# Substitutions in a minibinder against a Rhodobacterales DUF2218 protein

The target was a DUF2218 domain-containing protein from Rhodobacterales.

Target sequence: MPIATARFATPNAGRLLDQLAKHFAHKITVEQAGDVTRFALPPGPAEGRADADGLTLKARGETPEALARGQRILEDHLLRFAFREKPAPLDWTRQPG

Starting binder sequence: MSDIEQLKELYEFLRKHASLEEAKRVIKKKYEGFKHDVEDGLLTPEEFSENKEVLIEMIEELER

Predicted structure:
């Protein structure tokens, strides 16, 4: 299953990940364990991992189209919450699953 | 936090810190994001309509 990964450098990773989790919890299954949050997004499973310097996002999809949808969902919502930081679009690296 | 609460915070930020052109670009991007949310099953049509009305009000206020 294809995977895409992106890193968002921010001093606010924990807060932003928590905002993502709270936003999605009323729509989909969200599971938090330690510094990792897992999202059962419609196109496929996704996760975020926060550390002191940033947030790492992963999207998975069975097809290139599903993967791209997962990437868009994660990026769009993250940048929506991080608007005060004036974020640039994320650089995604695709990996074979 | 609801989308509406987030949009209110965004409006205050844009009003204080962004040019009208920059604010319009950000608002248009928000609109496209909400459209995708409906397509992805993450936002209902009713919620989208409510969000869209707020985005329109934001533009009107910024242009005033």
């Amino acid at each position: 299953m294809p995977i895409a990964t992106a890193r968002f450098a921010t001093p606010n990773a924990g807060r932003l990940l928590d905002q993502l989790a709270k936003h999605f919890a009323h729509k989909i299954t969200v599971e938090q364990a330690g510094d990792v949050t897992r999202f059962a997004l419609p196109p496929g499973p996704a996760e975020g991992r926060a550390d002191a310097d940033g947030l790492t996002l992963k999207a998975r999809g069975e097809t290139p189209e599903a993967l791209a949808r997962g990437q868009r969902i994660l990026e769009d919502h993250l940048l929506r919450f991080a608007f005060r930081e004036k974020p640039a679009p994320l650089d995604w690296t695709r990996q074979p699953g | 936090m609801s989308d509406i609460e987030q949009l209110k915070e965004l409006y205050e930020f844009l009003r204080k810190h962004a040019s009208l052109e920059e604010a319009k670009r950000v608002i248009k991007k928000k609109y496209e994001g909400f459209k995708h949310d409906v397509e992805d099953g993450l936002l209902t049509p009713e919620e989208f309509s409510e969000n869209k009305e707020v985005l329109i009000e934001m533009i009107e206020e910024l242009e005033r």

All structures and binding effects here were computed rather than measured, and may be mistaken.

1. Q6F+F34W+D40I changed binder Q6 in helix 1, which lay against target F81, and two helix 2 residues: F34, which rested on target R80, and D40, which paired with target R69 and touched I73. The variant ranked far lower than the starting design, which remained the incumbent. It could not be placed reliably on the target, so the contacts offered no explanation.

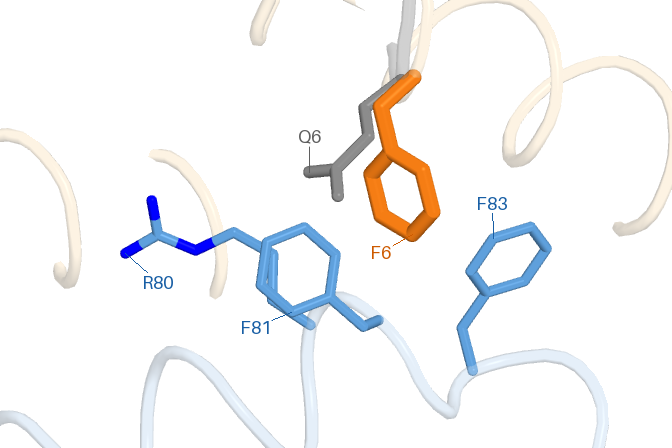
Q6F overlaid on the earlier pose near target R80, F81 and F83, with the old side chain gray, the new one orange and target residues blue. The close-ups each come from a single predicted structure, whose polar contacts are dashed; some don't hold up in repeat predictions, and the text doesn't count them.

2. I4P+Q6N+H17N+H36Y altered three helix 1 residues, of which only Q6 steadily touched the target, at F81, along with H36 in helix 2, which leaned on target R72. The set was predicted to be harmful and was dropped. Its binding mode was uncertain. Proline may have disturbed helix 1, though its effect was not isolated.

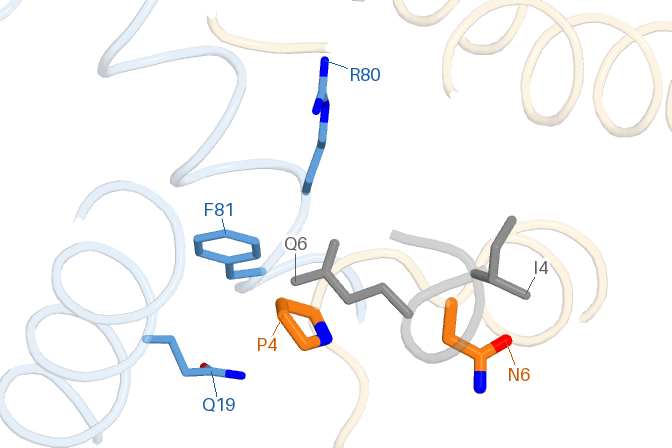
Q6N and I4P, with target Q19, R80 and F81.

3. In K29R+G33S+F34Y+T44G, the original G33 in helix 2 grazed target D76 and R80, F34 rested on that same arginine, and K29 and loop residue T44 had no lasting contacts. The ranking hardly moved, and the incumbent stayed. Binder S33 formed hydrogen bonds to target D76 and R80, while Y34 preserved the ring's packing. The new bonds may only have repaid the cost of displacing water.

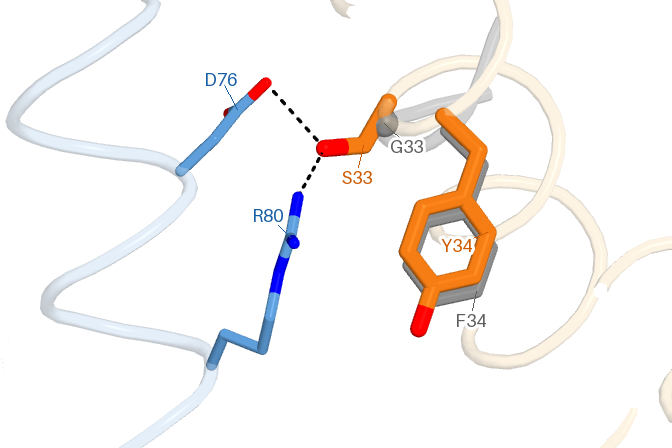
G33S and F34Y beside target D76 and R80.

4. E9Y replaced the helix 1 glutamate that formed a salt bridge with target R84. This variant was inferior by the score and was not kept. No dependable pose emerged, but tyrosine lacks the negative charge that complements arginine, a plausible reason for the loss.

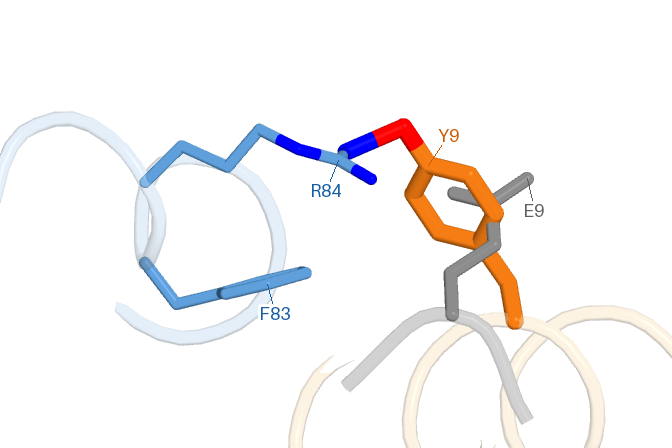
E9Y with target F83 and R84.

5. F34H+D37P+L42V changed F34 and D37 in helix 2, which met target R80 through packing and a salt bridge respectively, with D37 also hydrogen-bonding to target H77. Loop residue L42 nestled among target F24, P42 and I73. The variant ranked lower and was discarded. Its placement was unresolved; proline could have both distorted the helix and cost the salt bridge, while the smaller H34 and V42 may have packed less well.

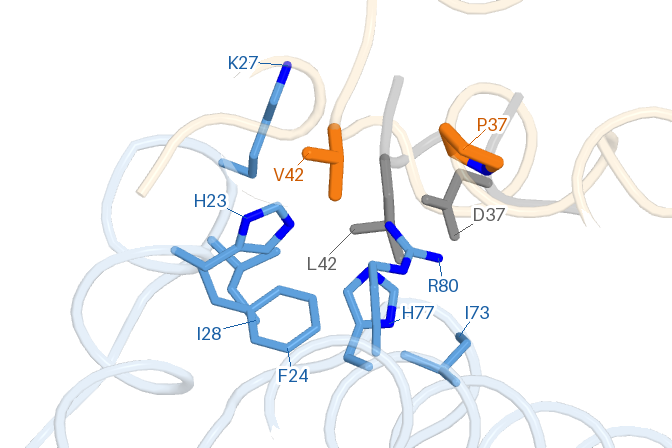
L42V and D37P overlaid on the earlier pose, with target H23, F24, K27, I28, I73, H77 and R80.

6. F13I+E22N+F34Q replaced the binder rings that lay on target F83 and R84 (F13, helix 1) and on target R80 (F34), plus E22, a helix 2 residue without a steady partner. It was predicted to diminish binding greatly and was rejected. The modelled complex was unreliable. Flat rings stack well on arginine, so losing them may have mattered.

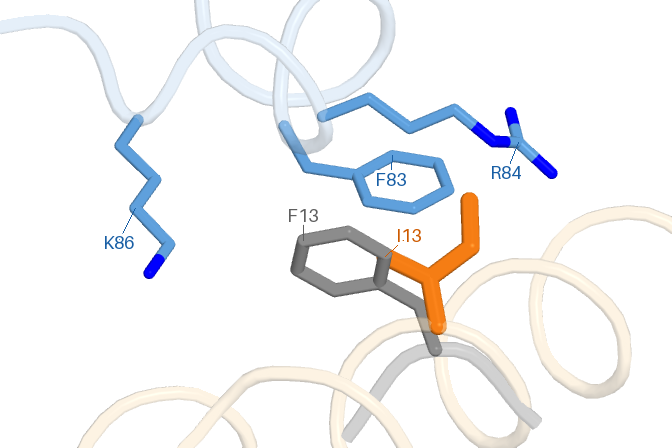
F13I overlaid on the earlier pose, with target F83, R84 and K86.

7. Q6N shortened the helix 1 amide that lay against target F81. It ranked far higher and became the incumbent. Binder N6 only brushed target R80, F81 and F83, but binder D3 gained a salt bridge with target R80. The shorter side chain perhaps let the start of the helix settle closer. This suggested that the loss in variant 2 involved its other substitutions.

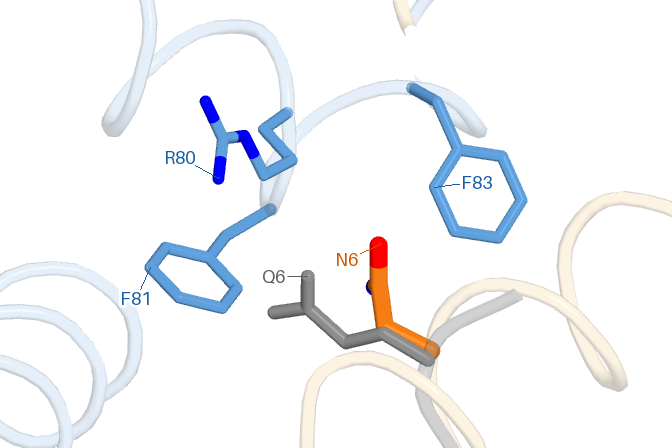
Q6N near target R80, F81 and F83.

8. L43Y put an aromatic ring at a binder loop position that had lightly touched target K27. The substitution was predicted to be harmful, and leucine stayed. Y43 pressed against target K27 and hydrogen-bonded to target R80, so the added contacts did not explain the result. The ring may have crowded its surroundings.

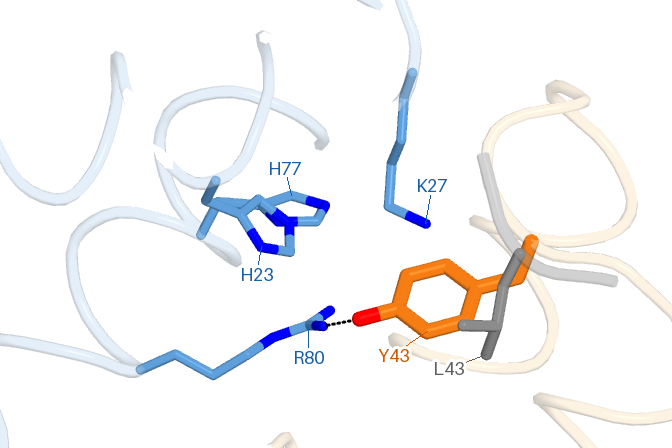
L43Y with target H23, K27, H77 and R80.

9. F13Y+H17N+K30R involved binder F13, which contacted target F83, R84 and K86; H17, which had no stable contact; and K30 in helix 2, which lay against target R80 despite their shared charge. Far superior by the score, this variant became the incumbent. Y13 retained target F83 and R84, N17 stayed free, R30 still met target R80, and binder D37 lost its hydrogen bond to target H77. These contacts did not account for the gain, although arginines can stack face to face in a way lysine cannot.

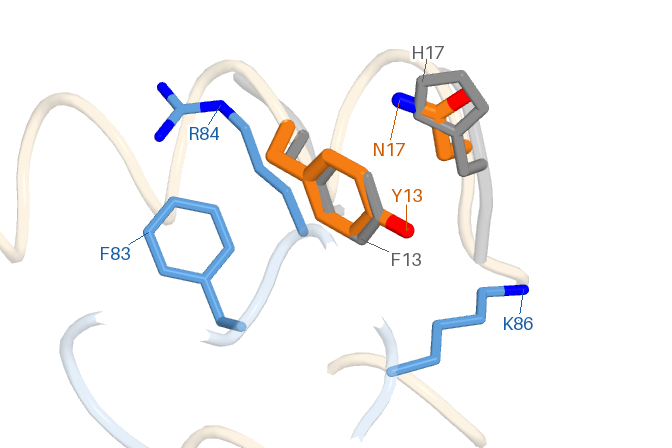
F13Y and H17N, with target F83, R84 and K86.

10. N6D+L10V+F34L+E47L spanned all three binder helices. In the incumbent, N6 hydrogen-bonded to the backbone of target R80, L10 sat on target F83, F34 covered target R80, and E47 grazed target K27. The variant ranked far lower and was set aside. D6 touched target F81 without the backbone bond, V10 kept its partner, L34 scarcely reached target R80, and L47 had no steady contact. Binder D3 gained a salt bridge with target K27, while E9 lost its own with target R84. Aspartate's inability to donate a hydrogen bond and the missing ring at 34 were both plausible causes.

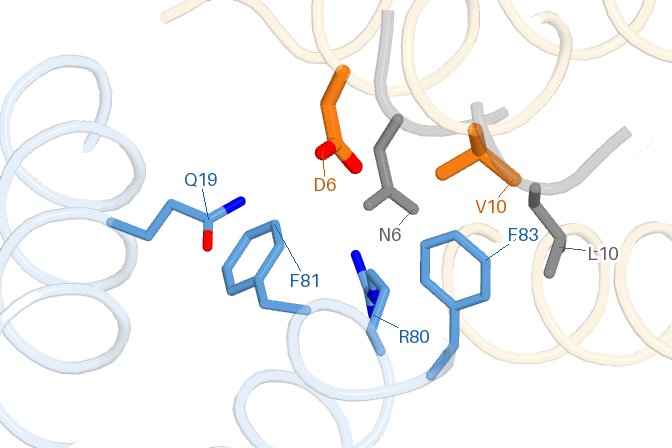
N6D and L10V, with target Q19, R80, F81 and F83.

11. L43V shrank the loop leucine that skimmed target K27. It was predicted to be harmless but offered no gain, so it was not adopted. Valine made the same glancing contact, suggesting that leucine's extra length contributed little.

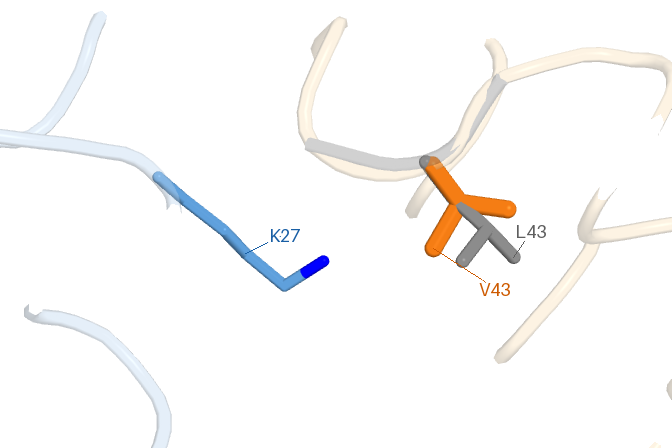
L43V beside target K27.

12. M1A+E9Q+Y13F+D37P changed the binder's terminal M1, which lay on target F81; E9 and Y13, which both engaged target F83 and R84; and D37, which paired with target R80. Predicted binding diminished sharply, and the incumbent stood. No trustworthy pose was found. Removing the acids facing target R84 and R80 while putting proline in a helix probably contributed, but the effects could not be separated.

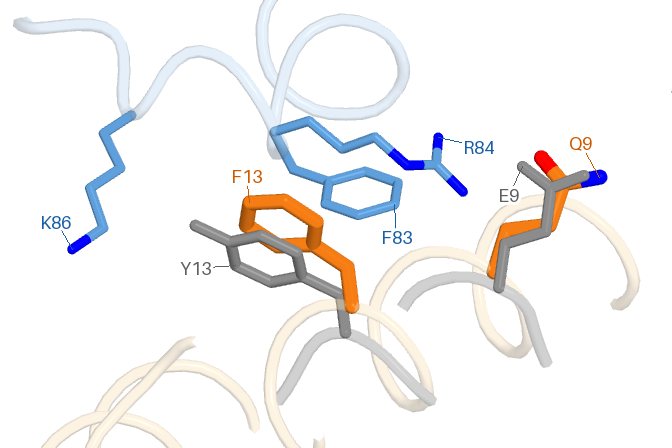
Y13F and E9Q overlaid on the earlier pose, with target F83, R84 and K86.

13. Of the binder residues changed in S2T+I27V+H36R+K52E, only H36 had a steady partner, target R72. The variant ranked higher and took over as incumbent. R36 formed a salt bridge with target D76, T2 brushed target H23, and V27 and E52 stayed uninvolved. Binder M1 gained packing and a backbone-to-backbone hydrogen bond with target Q19, and N6 settled on target F81. Either the new charge pair or the better-seated N-terminus could have produced the gain.

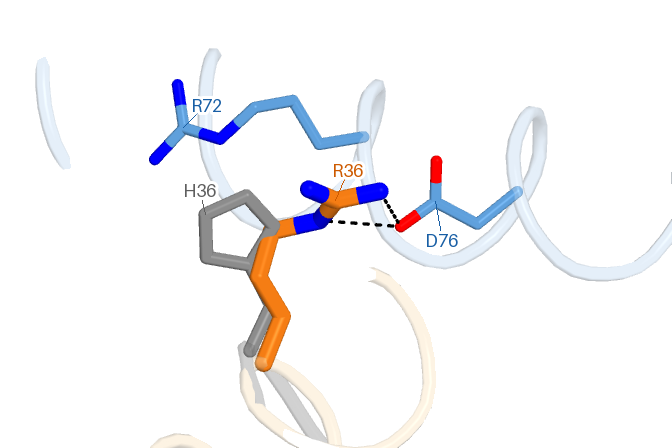
H36R with target R72 and D76.

14. L43F exchanged the loop leucine, still just reaching target K27, for phenylalanine. It was far inferior by the score and was dropped. The ring lay on target K27, but binder M1 lost its hold on target Q19 and its backbone hydrogen bond to target H23. Since tyrosine also ranked lower and valine was neutral, bulk here seemed to disturb the binder's seating.

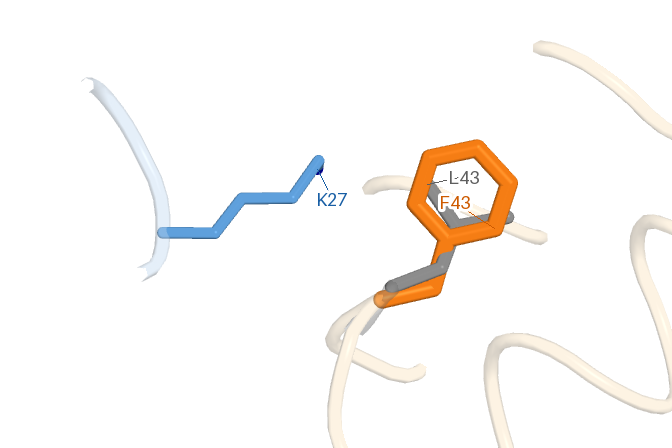
L43F beside target K27.

15. D40N neutralized the helix 2 aspartate that bridged to target R69 and rested on target I73. The variant ranked level with the incumbent, which was retained. N40 kept the packing without the salt bridge, binder R36 moved against the like-charged target R72, and binder L42 leaned on target K27. The charge at 40 therefore appeared dispensable.

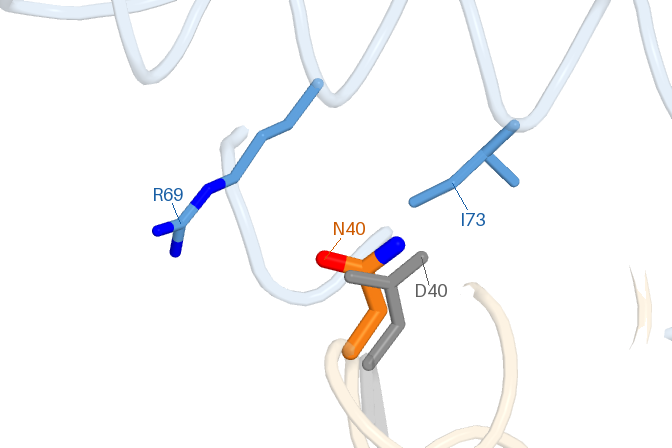
D40N with target R69 and I73.

16. R30F+R36L+L42F replaced the helix 2 arginines facing target R80 and D76, and the loop leucine that sat among target F24, P42 and I73 with its backbone bonded to target K27. The combination was predicted to be very harmful and was not kept. F30 touched target R80 and F83, L36 traded the salt bridge for contact with target R72, and F42 stayed in its patch, touching target K27 without the backbone bond. Binder D37 regained target H77, but M1 lost its bonds to target Q19 and H23 and its packing on F81. The added nonpolar contact apparently could not replace the lost polar interactions.

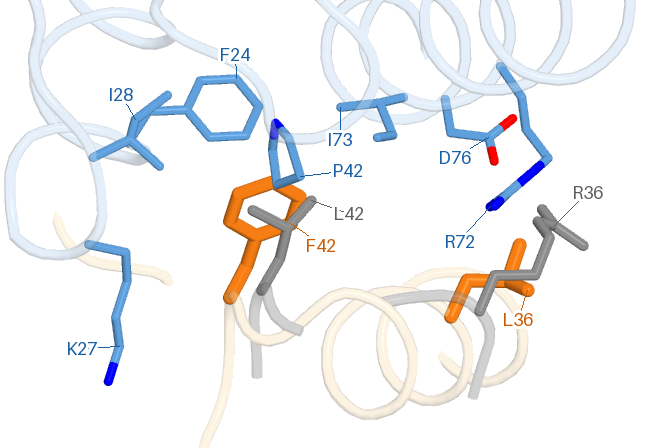
L42F and R36L, with target F24, K27, I28, P42, R72, I73 and D76.

17. R30K restored lysine where the binder's arginine lay against target R80. It ranked lower, so arginine stayed. K30 made the same kind of contact with the same charge, which suggested that arginine's flat head group suited this spot better. By inference, K30R had supplied some of the gain in variant 9.

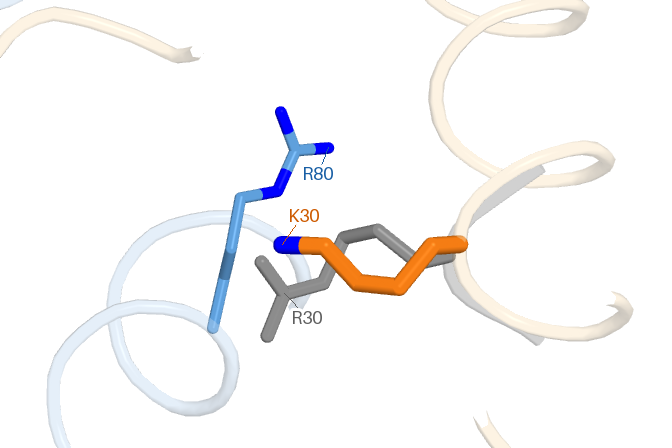
R30K beside target R80.

The best design was variant 13, which ranked far higher than the start and had a confidently predicted interface. It carried S2T+Q6N+F13Y+H17N+I27V+K30R+H36R+K52E.

Final binder sequence: MTDIENLKELYEYLRKNASLEEAKRVVKKRYEGFKRDVEDGLLTPEEFSENEEVLIEMIEELER

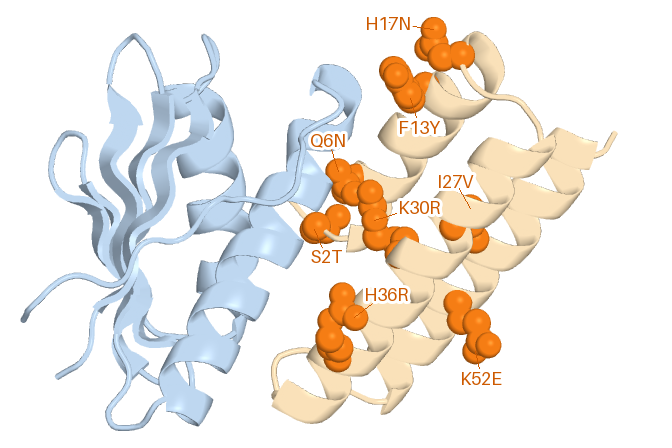
The final complex, with the target pale blue, the binder pale orange and side chains that differ from the start as orange spheres.

The predictions favored a binder that surrounded target R80, with acids at binder positions 3 and 37, asparagine at 6, arginine at 30 and an aromatic ring at 34. Target F83 and R84 were met by glutamate at 9, leucine at 10 and a ring at 13. Single substitutions supported binder N6, E9 and R30, whereas the other preferences rested on contacts or combined changes. These included arginine at 36 for target D76, leucine at 42 for the nonpolar patch of target F24, P42 and I73, and an N-terminus seated on target Q19 and H23.

The predictions tolerated valine at binder position 43 and asparagine at 40, but disfavored aromatic rings at 43 despite their extra contacts. Combinations that put proline in a helix, or anything tried other than phenylalanine or tyrosine at 34, also ranked lower.